Designing a minibinder for a Streptomyces pyridoxamine 5'-phosphate oxidase family protein

Our target is a pyridoxamine 5'-phosphate oxidase family protein from Streptomyces: MSQNDAFRSLDRQECLRLLSKVAVGRVVYTRQALPAVLPINFSLDTDASVLLCTSPDSDLVRAIDGVVVAFEADEFDAATRSGWSVVVTGRATVVTEPAEHERLSQDGPMSWMPLQEAVYVRIESEMVTGRELNGARARGNP

We start from this 81-residue minibinder: HMTVEELRKEIEELLKEIEELLEYMPNSLRKAVEEQVERIMADEDDDALMDKIAELFGIIFILRKTLGHMSEEDIEEIKNN

Predicted starting complex, target first:
């Protein structure tokens, strides 16, 4: 009897594939018991962890090191009323190893803003959940 | 304004809620949360009790959001794991 009958649950492999199609998501965390949501560039590493790139001055870096956070990305088409939402939940860690930082500076997410120094944050994909909305246009598509 | 005793009781209630929420989570996430809780609770300074409460509430917030995104299929998969 659930209104969720319009949503299809996505498995991990589908979720990861969908995440690779977008470049911006949102980190969801708390500061002083208050919710915070920060849009941010990301990419997936080979181990399916979420990689963020930000400035060393970002308060985000201090707030989430060692903390379990959520990361959400989505893509919706209003014309077809269809799309997907993926949430990754896991521990966030600031990348401090010099060899790993160098690798990410060459292969990792790009900042949309020019940065003299980038800081990378890794969110482990401890849990990945996804939902897909079937649009009315998809059912009526000739 | 809360006394130290009231703050410690609040922490106990938050820890209980975390354990209840973790019953719906896969082992990998449970372990990550348990490690965070251990780090939070390792600070023995009474001046840190308000900070502990804020951090534990942050965990609860994330777990509740995660649970709200989970389908019945997600939950069943964890039970069958």
């Amino acid at each position: 009897m659930s209104q969720n009958d319009a949503f299809r649950s996505l498995d991990r492999q589908e979720c990861l594939r969908l995440l690779s199609k977008v470049a911006v998501g949102r980190v969801v965390y708390t500061r002083q018991a208050l919710p915070a949501v920060l849009p941010i560039n990301f990419s997936l590493d080979t181990d399916a962890s979420v990689l963020l790139c930000t400035s060393p001055d970002s308060d985000l870096v201090r707030a989430i090191d060692g903390v379990v956070v959520a990361f959400e990305a989505d893509e919706f088409d209003a014309a077809t009323r269809s799309g997907w939402s993926v949430v990754v939940t896991g521990r966030a860690t600031v990348v401090t190893e010099p060899a790993e930082h160098e690798r990410l500076s060459q292969d990792g997410p790009m900042s949309w803003m020019p940065l003299q120094e980038a800081v990378y944050v890794r969110i482990e994909s401890e849990m990945v959940t996804g939902r897909e909305l079937n649009g009315a246009r998809a059912r009526g598509n000739p | 304004h809360m006394t130290v005793e009231e703050l410690r009781k609040e922490i106990e209630e938050l820890l209980k809620e975390i354990e209840e929420l973790l019953e719906y989570m896969p082992n990998s996430l449970r372990k990550a949360v348990e490690e965070q809780v251990e780090r939070i609770m390792a600070d023995e300074d009474d001046d840190a009790l308000m900070d502990k409460i804020a951090e534990l509430f942050g965990i609860i917030f994330i777990l509740r959001k995660t649970l709200g995104h989970m389908s019945e299929e997600d939950i069943e998969e964890i039970k069958n794991n």

Every structure and outcome here is a computed prediction, and no affinity has been measured.

Let's begin with P26M, which is predicted to weaken binding sharply. The binder's Pro26 sits in a loop against the target's Met127, and with methionine there, no reliable bound arrangement emerges. Proline restricts the backbone, so it may be holding this loop in shape.

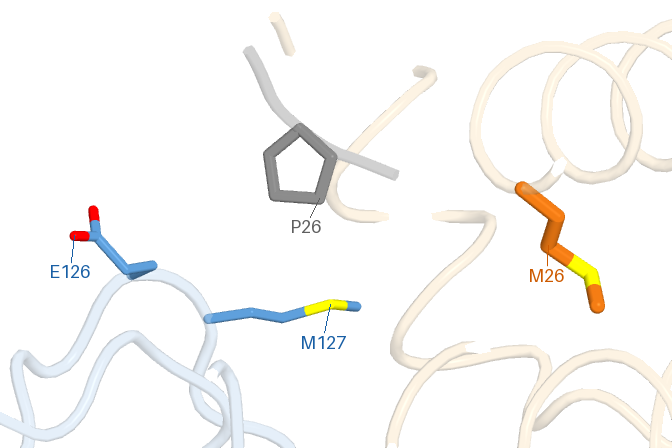
P26M, overlaid on the parent's pose near target Glu126 and Met127, with the old side chain gray, the new one orange and target residues blue. In every panel, a dashed line is a polar contact in that particular model; the text counts only contacts that most of the models share.

The next candidate combines S28Y, A54F and G68T, and scores far below the parent, our best design so far. In the binder's second helix, Ser28 hydrogen-bonds to the backbone of target Glu126, whereas tyrosine only rests against that residue. In the third helix, Phe54 keeps alanine's contact with target Gln32, and position 68 still just grazes target Arg131. The lost hydrogen bond is one plausible cause.

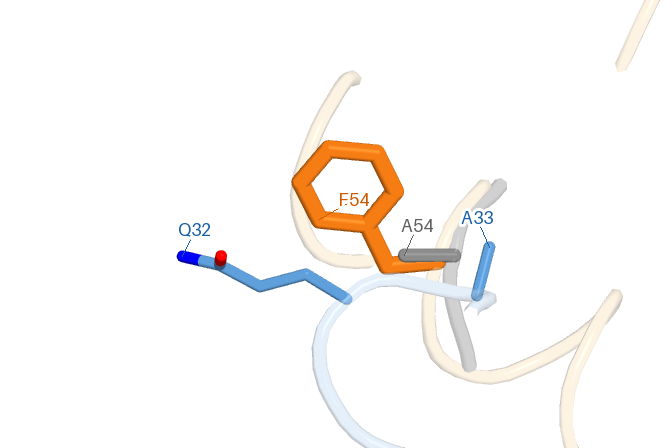
A54F beside target Gln32 and Ala33.

Now take R39I, F57L and G58P, which together fall well below the parent. Binder position 39, in the second helix, loses its hydrogen bond to the backbone of target Gly66, and position 57 leaves target Ala33. Pro58 reaches target Thr30, but the binder's Phe61 loses that contact and its Ala54 leaves target Gln32. Proline may be distorting the third helix.

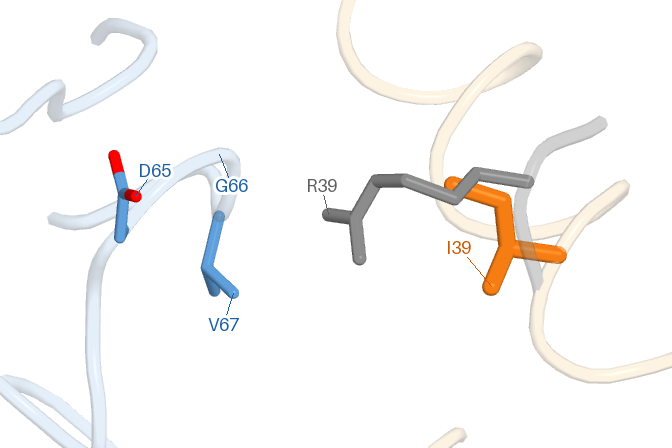
R39I near target Asp65, Gly66 and Val67.

With P26A, Q36M and F61L, predicted binding weakens greatly. No dependable pose remains, so we can only see what was at stake: the loop proline, Gln36's hydrogen bond to the backbone of target Val68, and Phe61's packing against target Val28, Thr30 and Pro35.

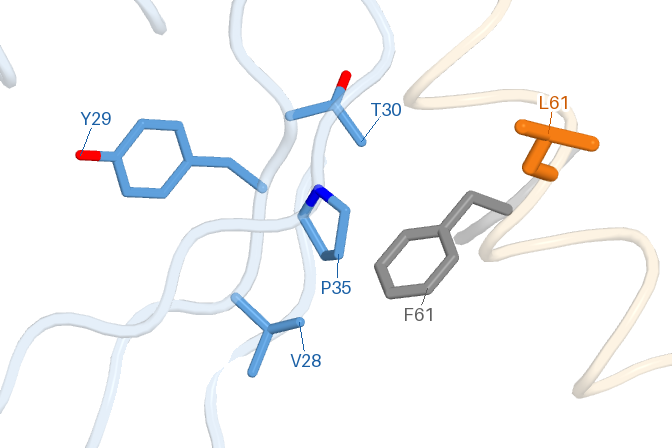
F61L, overlaid on the parent's pose near target Val28, Tyr29, Thr30 and Pro35.

What about R39E alone? It is predicted to strengthen binding. The binder gives up its hydrogen bond to target Gly66 and gains a salt bridge with target Arg91. A negative side chain probably suits that positive neighbour better than another arginine does. This candidate becomes the parent.

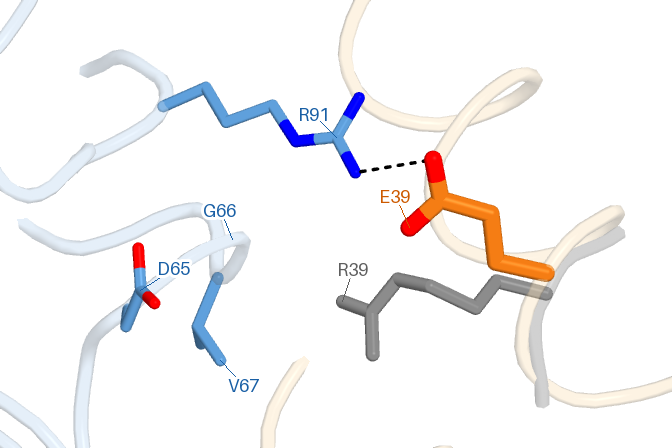
R39E with target Asp65, Gly66, Val67 and Arg91.

Next come M25W, Q36M and G58S, scoring far below the new parent. The binder's Met25 had only brushed target Met127, and its Gly58 target Thr30. Larger residues might crowd those spots, and methionine cannot replace Gln36's hydrogen bond, but without a credible pose we cannot choose among these explanations.

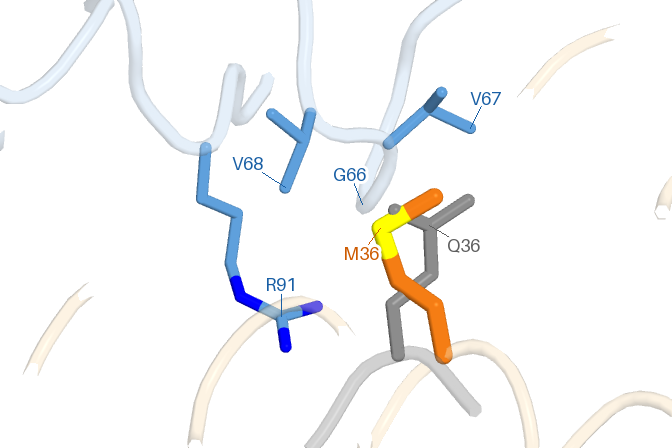
Q36M near target Gly66, Val67, Val68 and Arg91.

A54Y, G58N and D74Q together are predicted to weaken binding considerably. There are new contacts: Tyr54 shifts to target Ala33, Asn58 meets target Thr30, and Gln74, in the fourth helix, bonds to the backbone of target Val128. But the binder's Phe57 leaves target Ala33, and its Phe61 leaves target Val28 and Thr30. The gains apparently fail to make up for that aromatic packing.

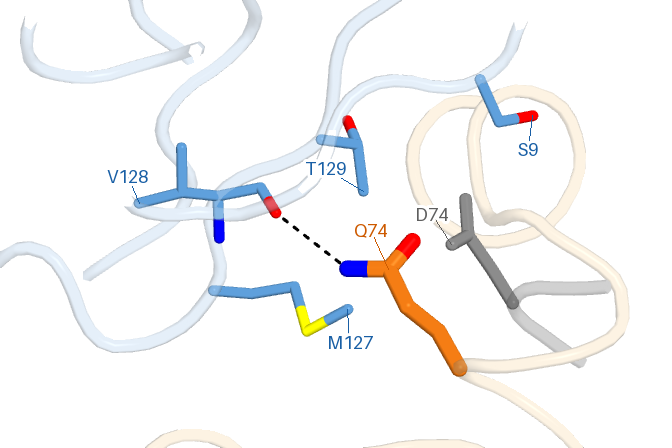
D74Q with target Ser9, Met127, Val128 and Thr129.

F61M, by itself, scores far below the parent. Methionine still touches target Thr30 and Pro35 but misses Val28, and the binder's neighbouring Ile62 loses touch with target Ala70. This patch seems to need more than hydrophobicity, perhaps the breadth and rigidity of a ring.

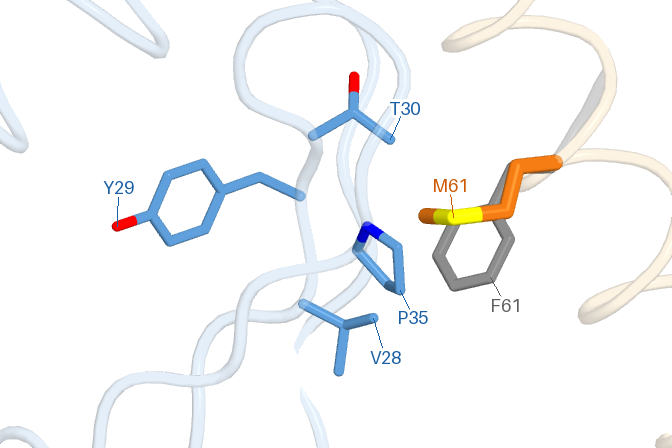
F61M against target Val28, Tyr29, Thr30 and Pro35.

For L29M, Q36I and S71A, the prediction is much weaker binding. In the parent, Leu29 nestles against target Thr89, Glu126 and Met127, while Gln36 and the loop residue Ser71 hydrogen-bond to target Val68 and Ser9, respectively. Neither isoleucine nor alanine has a side chain that can do this, though with no trustworthy pose the cause stays open.

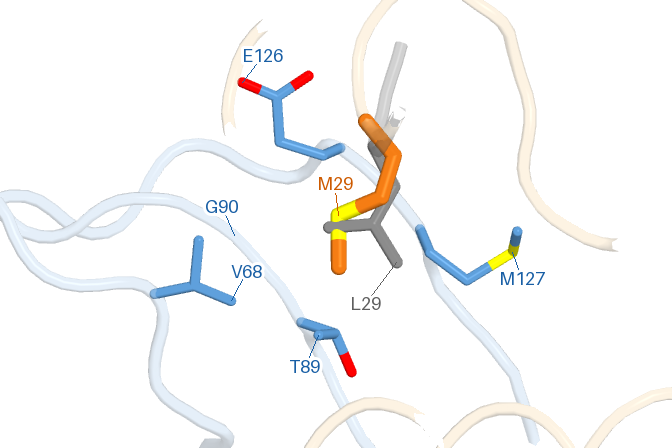
L29M near target Val68, Thr89, Gly90, Glu126 and Met127.

Now consider Q36E, D51E and K65F. This candidate scores above the parent. Glu36 keeps glutamine's contacts with target Val67 and Val68, and position 51 stays clear of the target. In the third helix, Lys65 had no lasting contact, but Phe65 lies against target Val28, Ala70 and Val87, and the binder's Ile62 now reaches target Val68. Covering this hydrophobic strand surface is an appealing explanation, although no edit is tested alone. All three are carried forward.

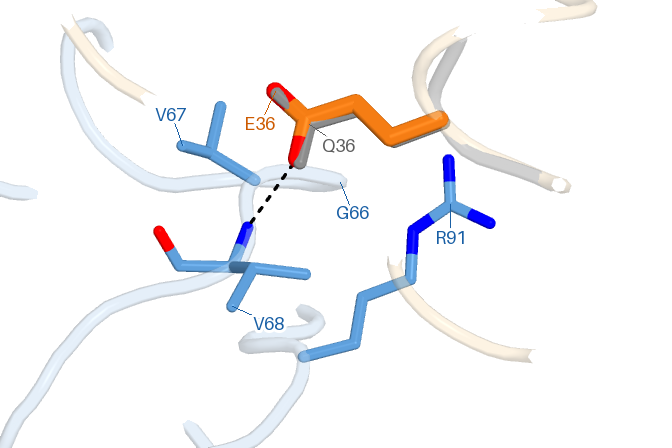
Q36E with target Gly66, Val67, Val68 and Arg91.

I62E is predicted to weaken binding. Isoleucine sits against target Val28, Val68 and Val69. Glutamate keeps Val69 and adds a hydrogen bond to the backbone of target Ala70, which probably cannot repay the lost packing and the cost of putting a charge among valines.

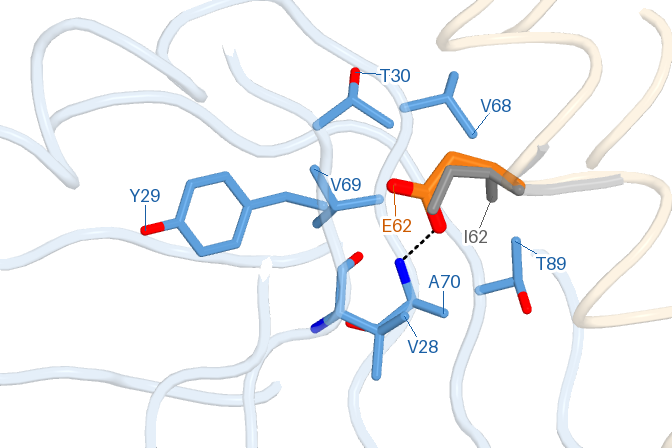
I62E amid target Val28, Tyr29, Thr30, Val68, Val69, Ala70 and Thr89.

With E36Q, A54L and M70Q, predicted binding is essentially unchanged, and we keep the parent. Gln36 preserves the hydrogen bond to target Val68, Leu54 touches target Ala33 as well as Gln32, and Gln70 stays on target Met127. Unless effects cancel, the charge at binder position 36 seems to matter little.

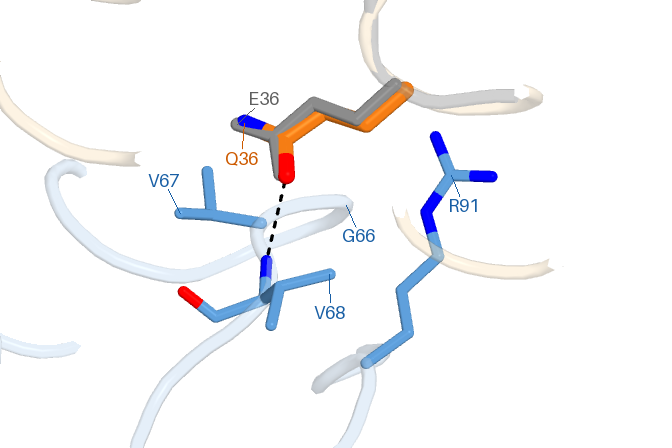
E36Q with target Gly66, Val67, Val68 and Arg91.

The candidate with E36T, E39K and D74G scores below the parent. The shorter Thr36 loses the bond to target Val68, and Gly74 drops aspartate's hydrogen bond to target Ser9. Lys39 replaces the salt bridge with a positive charge close to target Arg91. Any of these could contribute, and the last fits what we saw with R39E.

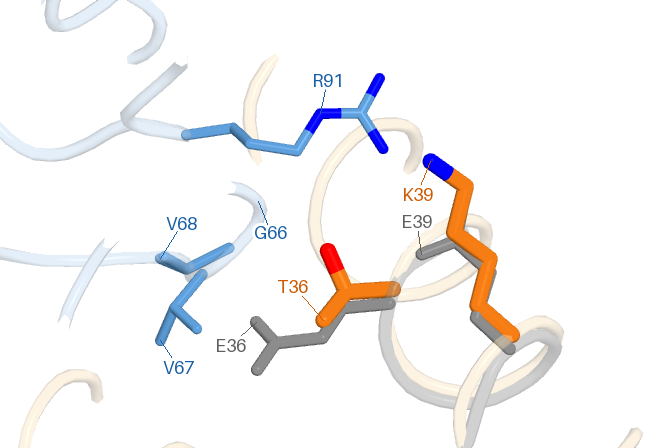
E36T and E39K near target Gly66, Val67, Val68 and Arg91.

Together, F65N, H69Y and S71D bring a large drop in predicted binding. Asn65 scarcely reaches target Ala70, giving up the ring's packing. The binder's His69 had hydrogen-bonded to target Ser85 and Thr129; tyrosine loses both bonds, keeping contact with target Val87 and making a backbone bond with target Arg131. Asp71 still bonds to target Ser9, but the binder's Asp74 no longer does. The losses at 65 and 69 look the likeliest causes.

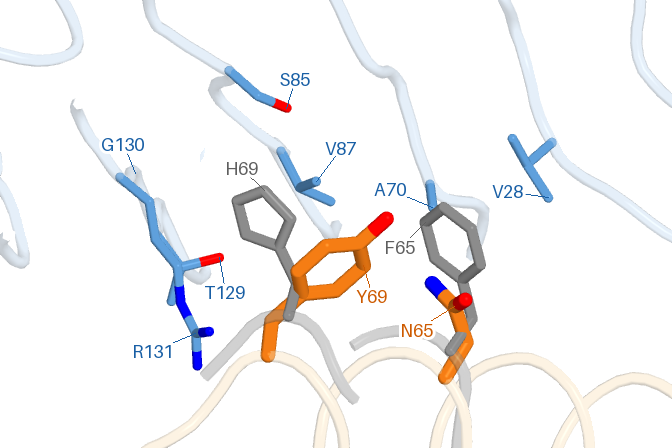
H69Y and F65N with target Val28, Ala70, Ser85, Val87, Thr129, Gly130 and Arg131.

L29N, E36I and F65W also score far below the parent, and no convincing complex forms. Asparagine puts a polar group at a packing position, isoleucine removes a hydrogen-bonding side chain, and tryptophan may be too big for the target's Val28 patch. We cannot separate these effects.

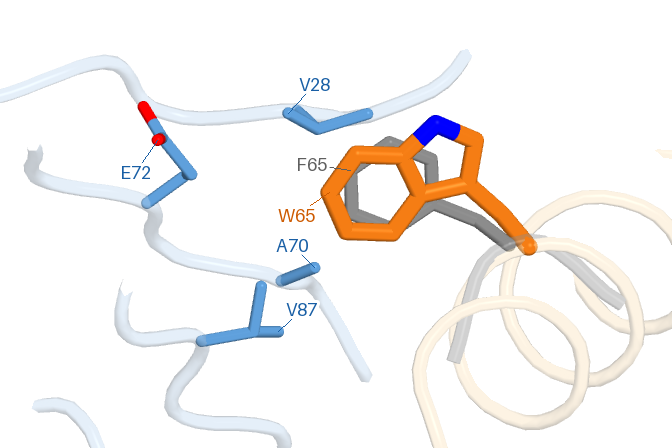
F65W near target Val28, Ala70, Glu72 and Val87.

A54R, F61R and I62Q are predicted to weaken binding markedly. Arg54 loses target Gln32. Arg61 hydrogen-bonds to target Thr30 and the Ala33 backbone, and Gln62 to the target's Ala70 backbone, but both leave target Val28. Again, new polar bonds appear to be a poor trade for hydrophobic packing.

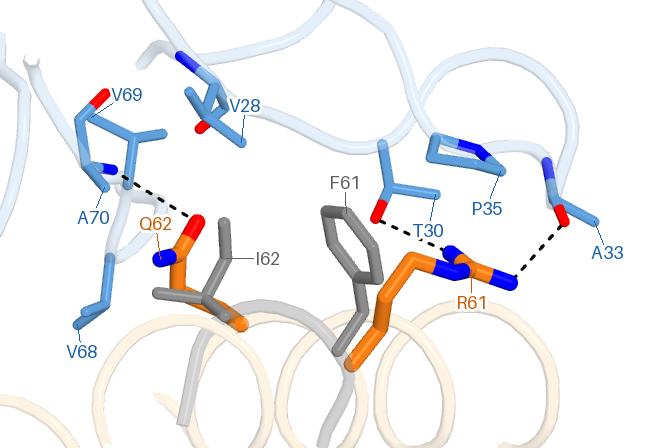
I62Q and F61R with target Val28, Thr30, Ala33, Pro35, Val68, Val69 and Ala70.

L29F scores below the parent. The ring keeps leucine's partners and adds target Val68, while the binder's Glu73 gains contact with target Ser9 and its Ser28 stops packing against target Glu126. The extra bulk may nudge the helix, but the contacts do not clearly explain the decline.

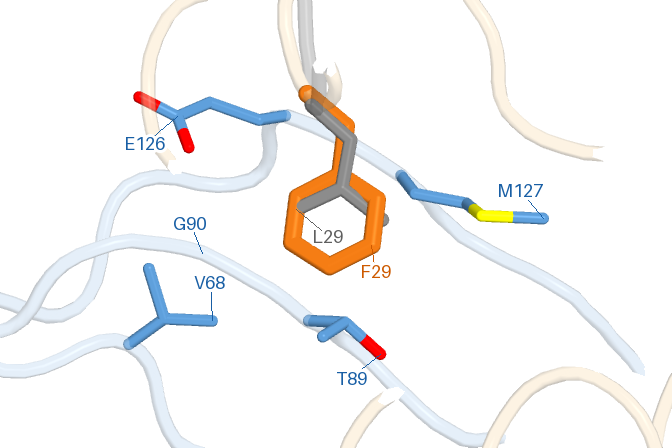
L29F with target Val68, Thr89, Gly90, Glu126 and Met127.

So the best design carries R39E together with Q36E, D51E and K65F. It scores far above the start, with a confidently predicted interface: HMTVEELRKEIEELLKEIEELLEYMPNSLRKAVEEEVEEIMADEDDDALMEKIAELFGIIFILRFTLGHMSEEDIEEIKNN

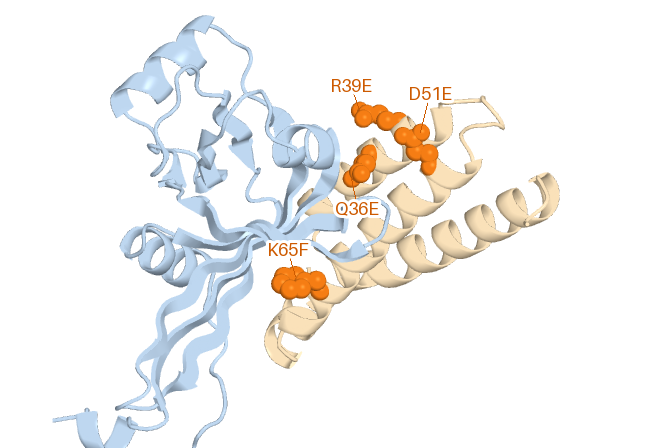
The final complex, with the target pale blue, the binder pale orange and side chains that differ from the start as orange spheres.

What does this target want? The predictions favor hydrophobic packing from the binder's third helix onto the strands around target Val28, using Phe61, Ile62 and Phe65. They also favor an acid at binder position 39 facing target Arg91, which the binder's Glu35 pairs with too. Near target Met127, they prefer Pro26 and Leu29. Single edits support the choices at 26, 29, 39, 61 and 62.

The evidence for Phe65 comes from combined edits, as does the evidence for the hydrogen-bonding residues: glutamate or glutamine at binder position 36 for the target's Val68 backbone, Ser28 for the target's Glu126 backbone, and His69 for target Ser85 and Thr129. The predictions argue against a positive charge beside target Arg91, polar replacements on the valine patch, a flexible chain in place of Phe61, and aromatic bulk at binder position 29.